Q: The target is a putative dUTPase, with this sequence: MIQELVTTDLSKLFRKQHELDTGIIIQHDLYNVDLKQMRRLALFDELAELLNKTKCHKFWSEKQASDREALEKNGADFEDLLEEYVDGWHFLLSIGNDLEVPEIHHGIDIQKDFNAQFDNLLSVISIVCSEVGWLLYVNLYKGLATHYGFTWEQILVAYDKKYEINLERQRNHY

The starting design is a 75-residue minibinder: QFELAFELRGRELTLRFEDLDPKTVARDAESLLRMLDKLRDDALAGDSSTGLTLEDIESASEAARAFIEEVEAAQ

Predicted structure:
Amino acid sequence: MIQELVTTDLSKLFRKQHELDTGIIIQHDLYNVDLKQMRRLALFDELAELLNKTKCHKFWSEKQASDREALEKNGADFEDLLEEYVDGWHFLLSIGNDLEVPEIHHGIDIQKDFNAQFDNLLSVISIVCSEVGWLLYVNLYKGLATHYGFTWEQILVAYDKKYEINLERQRNHY
Amino acid sequence: QFELAFELRGRELTLRFEDLDPKTVARDAESLLRMLDKLRDDALAGDSSTGLTLEDIESASEAARAFIEEVEAAQ
């Protein structure tokens, strides 16, 4: 049981994300547009938003938090953090589909604390549109979840919630 | 149990494999090695879009090969 994040089967998530991405491509007539750079920048934007909410970098703030215990002490909204964390999965899955990566992943990269985890994600994000960079990013991103204490089940439920919202938006032509 | 560590762009990255049999761990490490081989081929063909040097790629490949030997020797 204990290693739900170490081994992840992403096949269902990839199919759901592919459906969403296909709808966006059709709706916006993006068939002839290379989206690699835009997907990478979108992933970076989501990582930055999550960093901003985690505040592990804010050495000037009373709300600075280097680990989960500090986040709890500061009264952090873990439901909001989970929603933001899952937004990153949407773009990471989108990139993975474009690269046609394997769907089952074994392994995890857990760094010392939030700062080390985010810093290593930043070092890898520039190569995330390659199979090796994607694999490294996925393992680091799974490691990030351990610092918040998110379970794979929590992540899946939150992903499905956002997927349904996005799917309904597409049915309404947004 | 098994830990693959390597450097990329001056940073140490670490993959942990816990509660997995050595065969699965070795298979995943071999998959990483194949990904690195593809990246190396692209770089030799002039694709520099990743910003990784041949030295980075070859160093990671060497670490992966040593790790596979370690995993296989452990069982």

Where on the target does it sit?

A: The site includes the target's stretch from H106 to Q111, a mostly helical surface from D119 to L140, and residues near the N terminus. All structures and effects on binding described here are computed, not measured.

Q: The first trial changes the binder from L to E at position 13. What happens?

A: Binder L13, on the second strand, rests against target N120, V124 and L136. The edit is predicted to be deleterious and is dropped. The variant has no reliable placement, probably because a charge is costly to bury against largely nonpolar side chains.

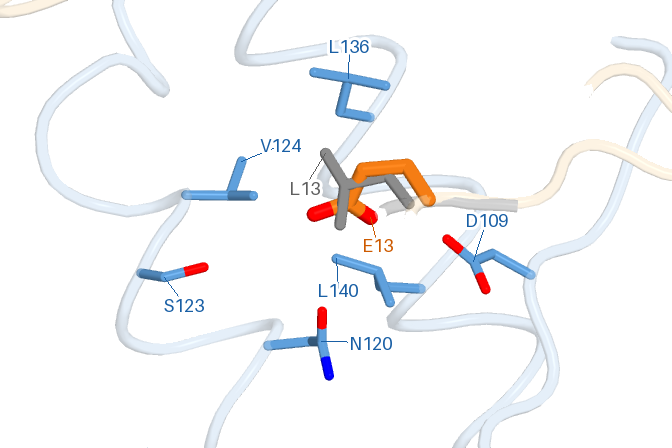
L to E at position 13, with the old side chain gray, the new one orange, and target D109, N120, S123, V124, L136 and L140 blue. Throughout, dashed lines are the polar contacts of just the one model drawn; only those that persist from model to model count as bonds in the text.

Q: What about the opposite charge, L to R at position 13?

A: Replacing the same leucine, it comes out behind the starting design in the prediction. The pose is again uncertain. Since both charges fare poorly, this spot seems to need a hydrophobic side chain.

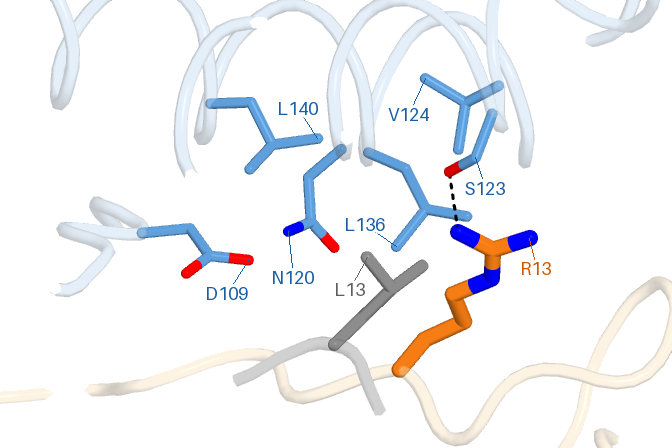
L to R at position 13, with target D109, N120, S123, V124, L136 and L140.

Q: And L to Y at position 32 with L to F at position 36?

A: On the binder's first helix, L32 touches target L135, and L36 touches target V132. The pair is expected to help and becomes the running best. The rings keep those contacts, binder Y32 adds a hydrogen bond to target N139, and binder T14 gains one to target D109. Larger side chains may fill the interface better, though neither edit can be credited alone.

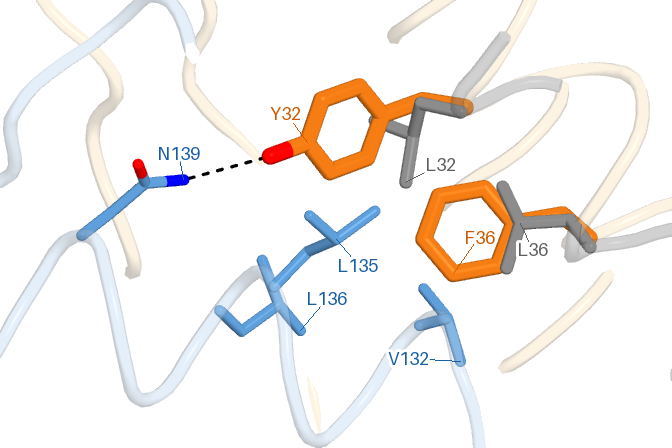
L to Y at position 32 and L to F at position 36, with target V132, L135, L136 and N139.

Q: How do F to Y at position 6 and R to Y at position 11 fare?

A: Binder F6, on the first strand, lies against target L136. Binder R11, on the second, forms a salt bridge with target D119 and touches S123. This trial comes out behind in the prediction. The tyrosines keep the same neighbours, but the salt bridge disappears, binder L20 and T24 leave target H106, and binder Y32 leaves target L135. Any of these losses could contribute.

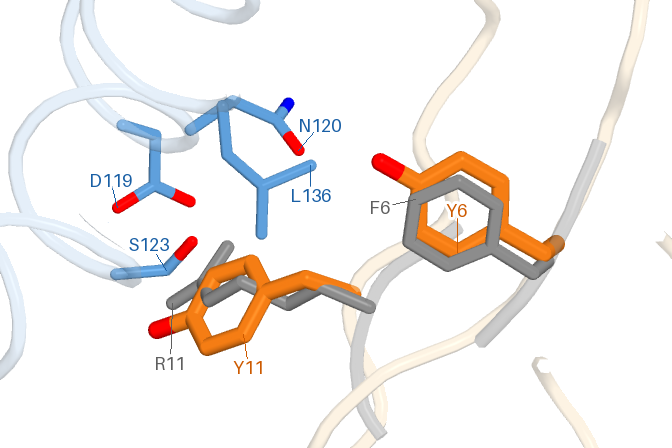
R to Y at position 11 and F to Y at position 6, with target D119, N120, S123 and L136.

Q: What of L to V at position 39 with L to Y at position 52?

A: Binder L39, in the first helix, meets target V132, while binder L52, in a loop, meets target I127. The edits are expected to hurt badly, so both leucines stay. No dependable pose emerges. Valine may be too short or tyrosine too bulky for this hydrophobic patch.

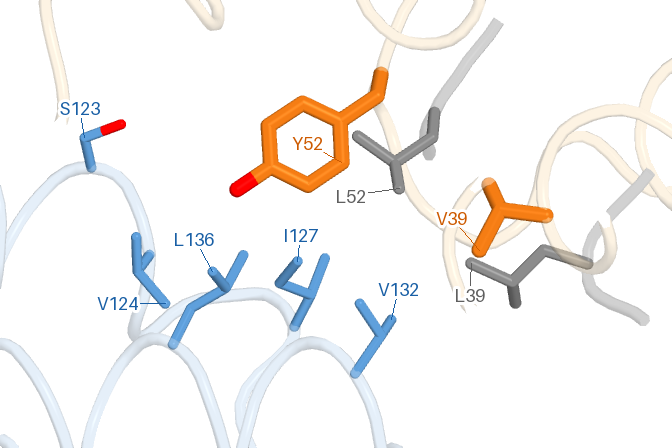
L to Y at position 52 and L to V at position 39, with target S123, V124, I127, V132 and L136.

Q: Next come R to H at position 11 and E to I at position 18. What do they do?

A: Binder R11 has its salt bridge to target D119, and the binder's loop residue E18 only grazes target I2 and V6. The pair comes out far ahead in the prediction and is carried forward. Binder H11 hydrogen bonds to target D119 and fits against N120 and S123, while binder I18 settles on target V6. The binder's E12 gains a backbone hydrogen bond to target Q111, and its L15 reaches target G107 and I108. The strand seems to seat more closely, through either edit or both.

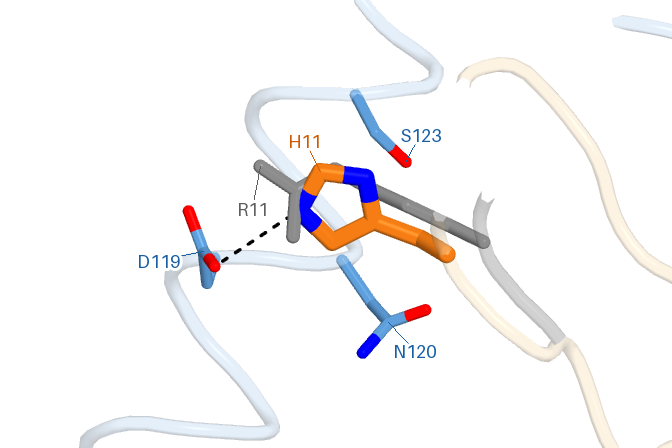
R to H at position 11, with target D119, N120 and S123.

Q: And R to N at position 9 with L to E at position 20?

A: Both sit in binder loops, R9 hydrogen bonding to target S126 and L20 leaning on target H106. The combination is predicted to be strongly deleterious and is discarded. Binder N9 bonds to the backbone of target S123 instead, binder E20 bonds to target H106, and binder T14 loses a hydrogen bond to target D109. The new bonds may not make up for arginine's reach or leucine's nonpolar surface.

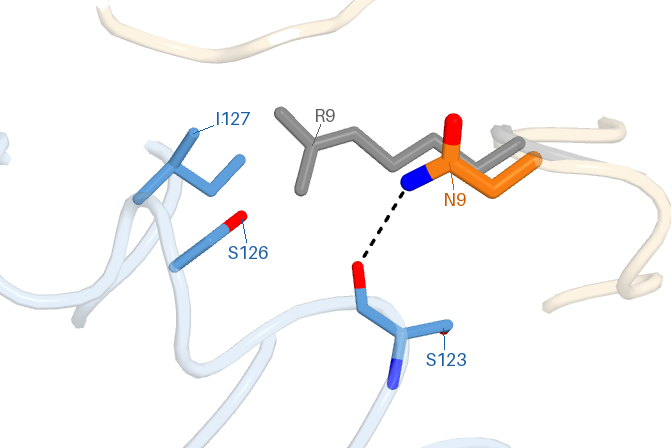
R to N at position 9, with target S123, S126 and I127.

Q: What does Y to Q at position 32 do?

A: Binder Y32 lies against target L135 and hydrogen bonds to N139. Replacing it is expected to hurt greatly, so tyrosine stays. The variant cannot be placed with confidence. Glutamine can also form hydrogen bonds, which suggests that the ring's packing or reach is what matters.

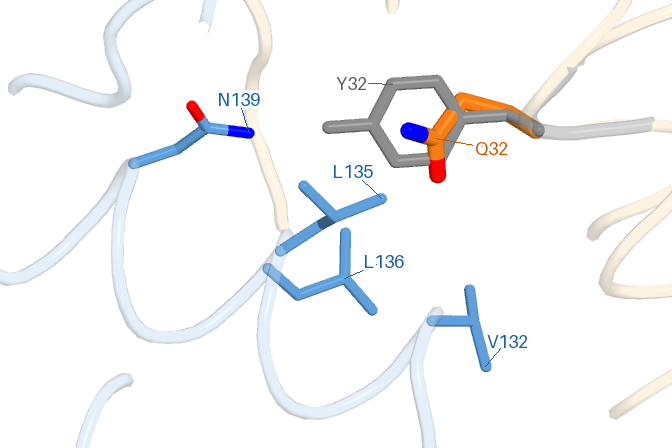
Y to Q at position 32, with the variant laid onto the earlier design's pose beside target V132, L135, L136 and N139.

Q: How about I to E at position 18 with D to Y at position 28?

A: Binder I18 touches target V6, and binder D28, in the first helix, touches target H106. In the prediction, this trial falls far behind the running best. Binder E18 hydrogen bonds to target Q3, and binder Y28 stays on target H106. The pose shifts, however, parting binder F6 from target L136 and breaking the bonds from binder R9 and H11 to target S126 and D119. Losing the hydrophobic contact at position 18 is a plausible cause, but the tyrosine may contribute.

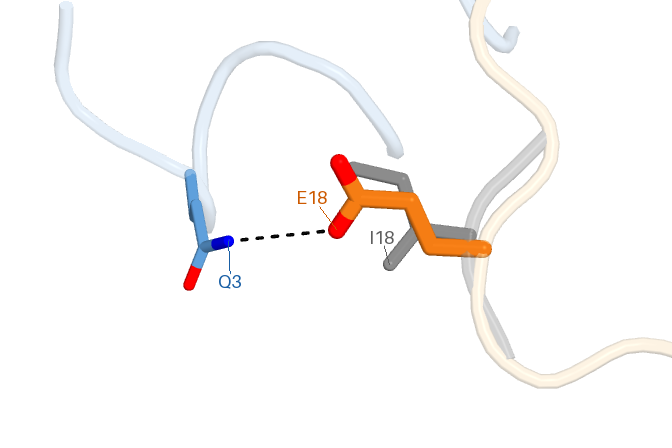
I to E at position 18, with the old binder laid onto the new pose beside target Q3.

Q: And L to T at position 13 with L to F at position 20?

A: Binder L13 now sits among target N120, V124, L136 and L140, with binder L20 on target H106. The pair is predicted to be highly deleterious and is not kept. Binder T13 only brushes target L136 and N139, while binder F20 meets target T7 and H106. The pose shifts, with the same losses at binder F6, R9 and H11 as in the previous trial. Threonine may be too small and polar, consistent with the earlier hints that position 13 prefers a hydrophobic residue, though its effect is not isolated.

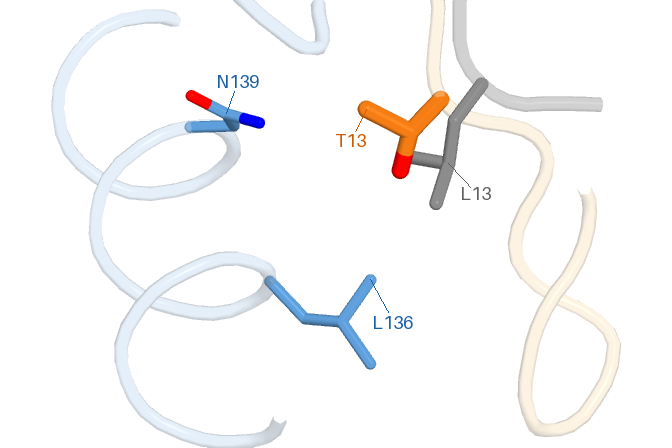
L to T at position 13, with the old binder laid onto the new pose beside target L136 and N139.

Q: What follows from F to H at position 17?

A: Binder F17, on the second strand, presses against target H106. The edit is expected to hurt and is left out. Histidine only skims target H106 and G107, and binder L20 loses its contact with H106, although binder I18 gains a backbone hydrogen bond to target Q3. The smaller, more polar ring probably covers this surface less well.

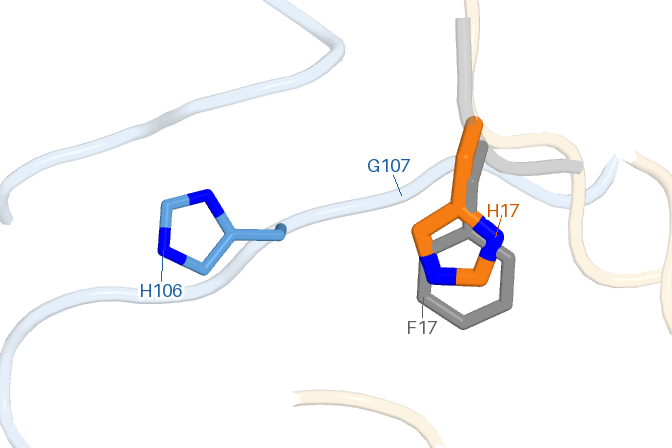
F to H at position 17, with target H106 and G107.

Q: What about L to I at position 15 with S to E at position 49?

A: Binder L15, on the second strand, contacts target G107, I108 and N139, while the binder's loop residue S49 has no lasting target contact. The pair comes out ahead in the prediction and becomes the running best. Yet I15 touches the target only lightly, and E49 finds no steady partner there. The contacts do not explain the gain, though isoleucine's preference for strands might play a part.

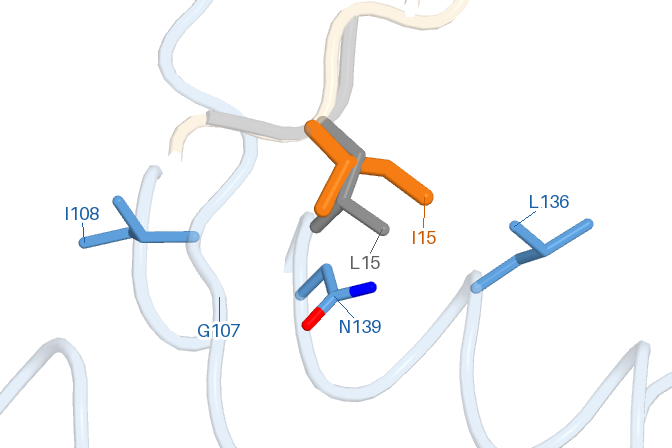
L to I at position 15, with target G107, I108, L136 and N139.

Q: And R to Q at position 16?

A: Binder R16, on the same strand, hydrogen bonds to target I108, backbone to backbone. The edit is predicted to be beneficial and is carried forward. Glutamine keeps that bond, lies along target I108, D109 and I110, and bonds to the backbone of I110. Binder I18 gains a backbone hydrogen bond to target Q3 and contact with I108, while binder L13 and F17 lose touch with target L136 and G107, respectively. A shorter, neutral side chain probably fits this stretch more snugly.

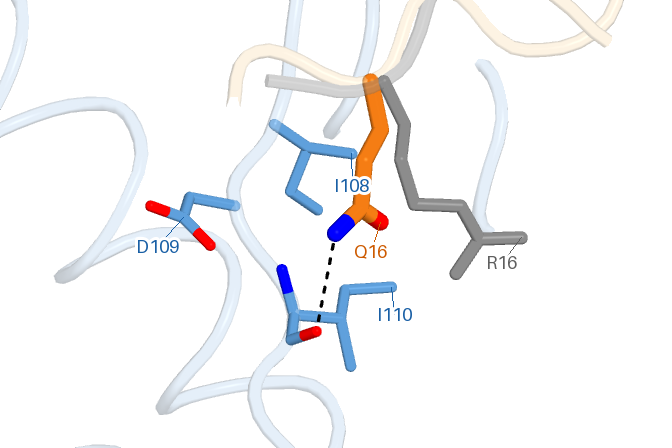
R to Q at position 16, with target I108, D109 and I110.

Q: How do R to Q at position 9 and D to H at position 28 compare?

A: Binder R9 bonds to target S126, and binder D28 rests on target H106. Together the edits are predicted to be neutral, so the running best stands. Binder Q9 hydrogen bonds to target S123 and S126, and binder H28 to target H106, while binder I18 slips off target I108. The added bonds may simply replace bonds to water.

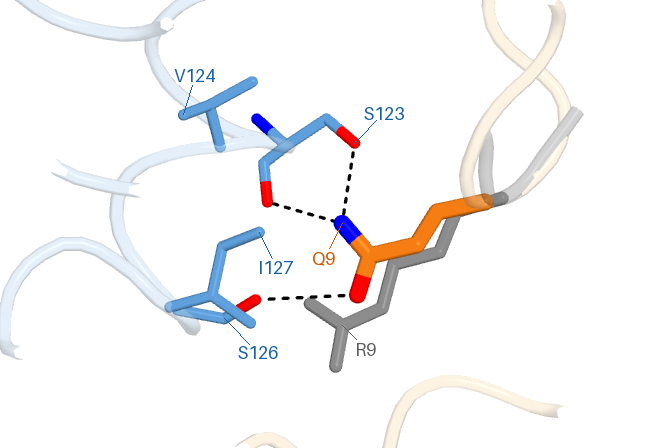
R to Q at position 9, with target S123, V124, S126 and I127.

Q: What if R to Q at position 9 comes with M to A at position 35?

A: Binder R9 bonds to target S126 as before, and binder M35, in the first helix, spans target E131, V132 and L135. This version comes out behind in the prediction. Binder A35 reaches only target V132, binder Q9 bonds to the backbone of target S123, and binder E12 loses its bond to target Q111. Lost methionine packing is the likelier cause, since Q9 also appears in a neutral pair, but neither edit is seen alone.

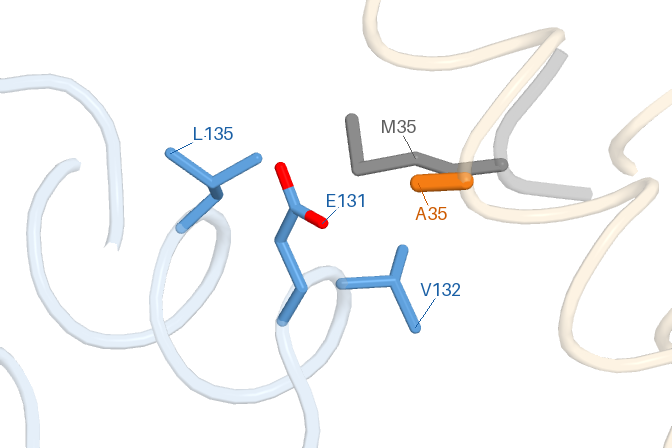
M to A at position 35, with target E131, V132 and L135.

Q: And E to T at position 12 with F to W at position 17?

A: On the binder's second strand, E12 makes a backbone hydrogen bond to target Q111, and F17 covers target H106. The trial comes out level in the prediction, and neither edit is kept. Both contacts persist, though binder I18 loses target I108. Presumably the backbone bond depends little on the side chain, and one large ring can stand in for another.

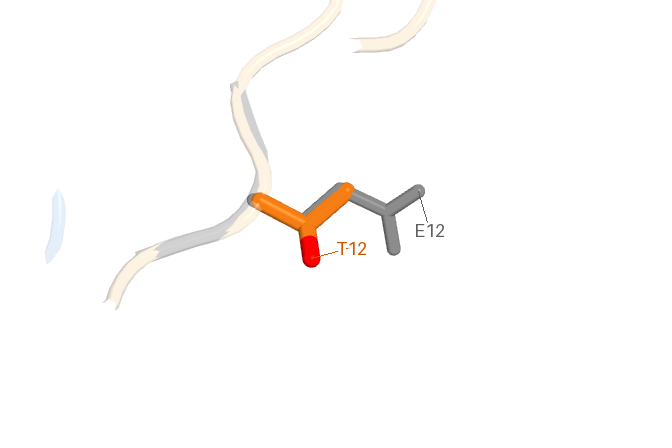
E to T at position 12, with no target residue close enough to be drawn.

Q: Which design is best overall?

A: It is the one that follows R to Q at position 16, also carrying H11, I15, I18, Y32, F36 and E49. It comes out far ahead of the start in the prediction, with a confidently modelled interface. Its sequence is: QFELAFELRGHELTIQFIDLDPKTVARDAESYLRMFDKLRDDALAGDSETGLTLEDIESASEAARAFIEEVEAAQ

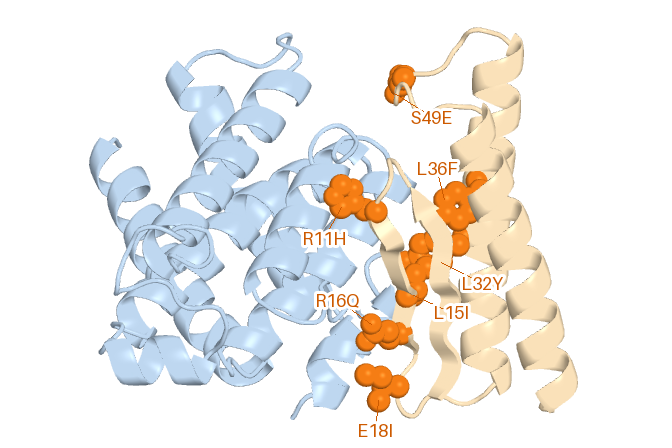
The whole final complex, with the target pale blue, the binder pale orange, and side chains that differ from the start as orange spheres.

Q: So what does this target want from a binder?

A: The predictions favor a strand whose backbone hydrogen bonds along target I108 to Q111. On that binder strand they favor hydrophobic leucine at 13, neutral glutamine at 16, and a large aromatic ring at 17 against target H106. Histidine at 11, facing target D119, and isoleucine at 18, facing target V6, are favored as a pair, as are isoleucine at 15 and glutamate at 49.

They also favor generous nonpolar cover over target I127, V132 and L135, supplied by binder Y32, M35, F36, L39 and L52, with the tyrosine also bonding to target N139.

They argue against a charge at binder position 13, glutamine at 32 and histidine at 17. Paired edits suggest, less firmly, avoiding smaller side chains at 13, 35 and 39, and glutamate at 18 or 20, where a new hydrogen bond may be a poor trade for hydrophobic packing.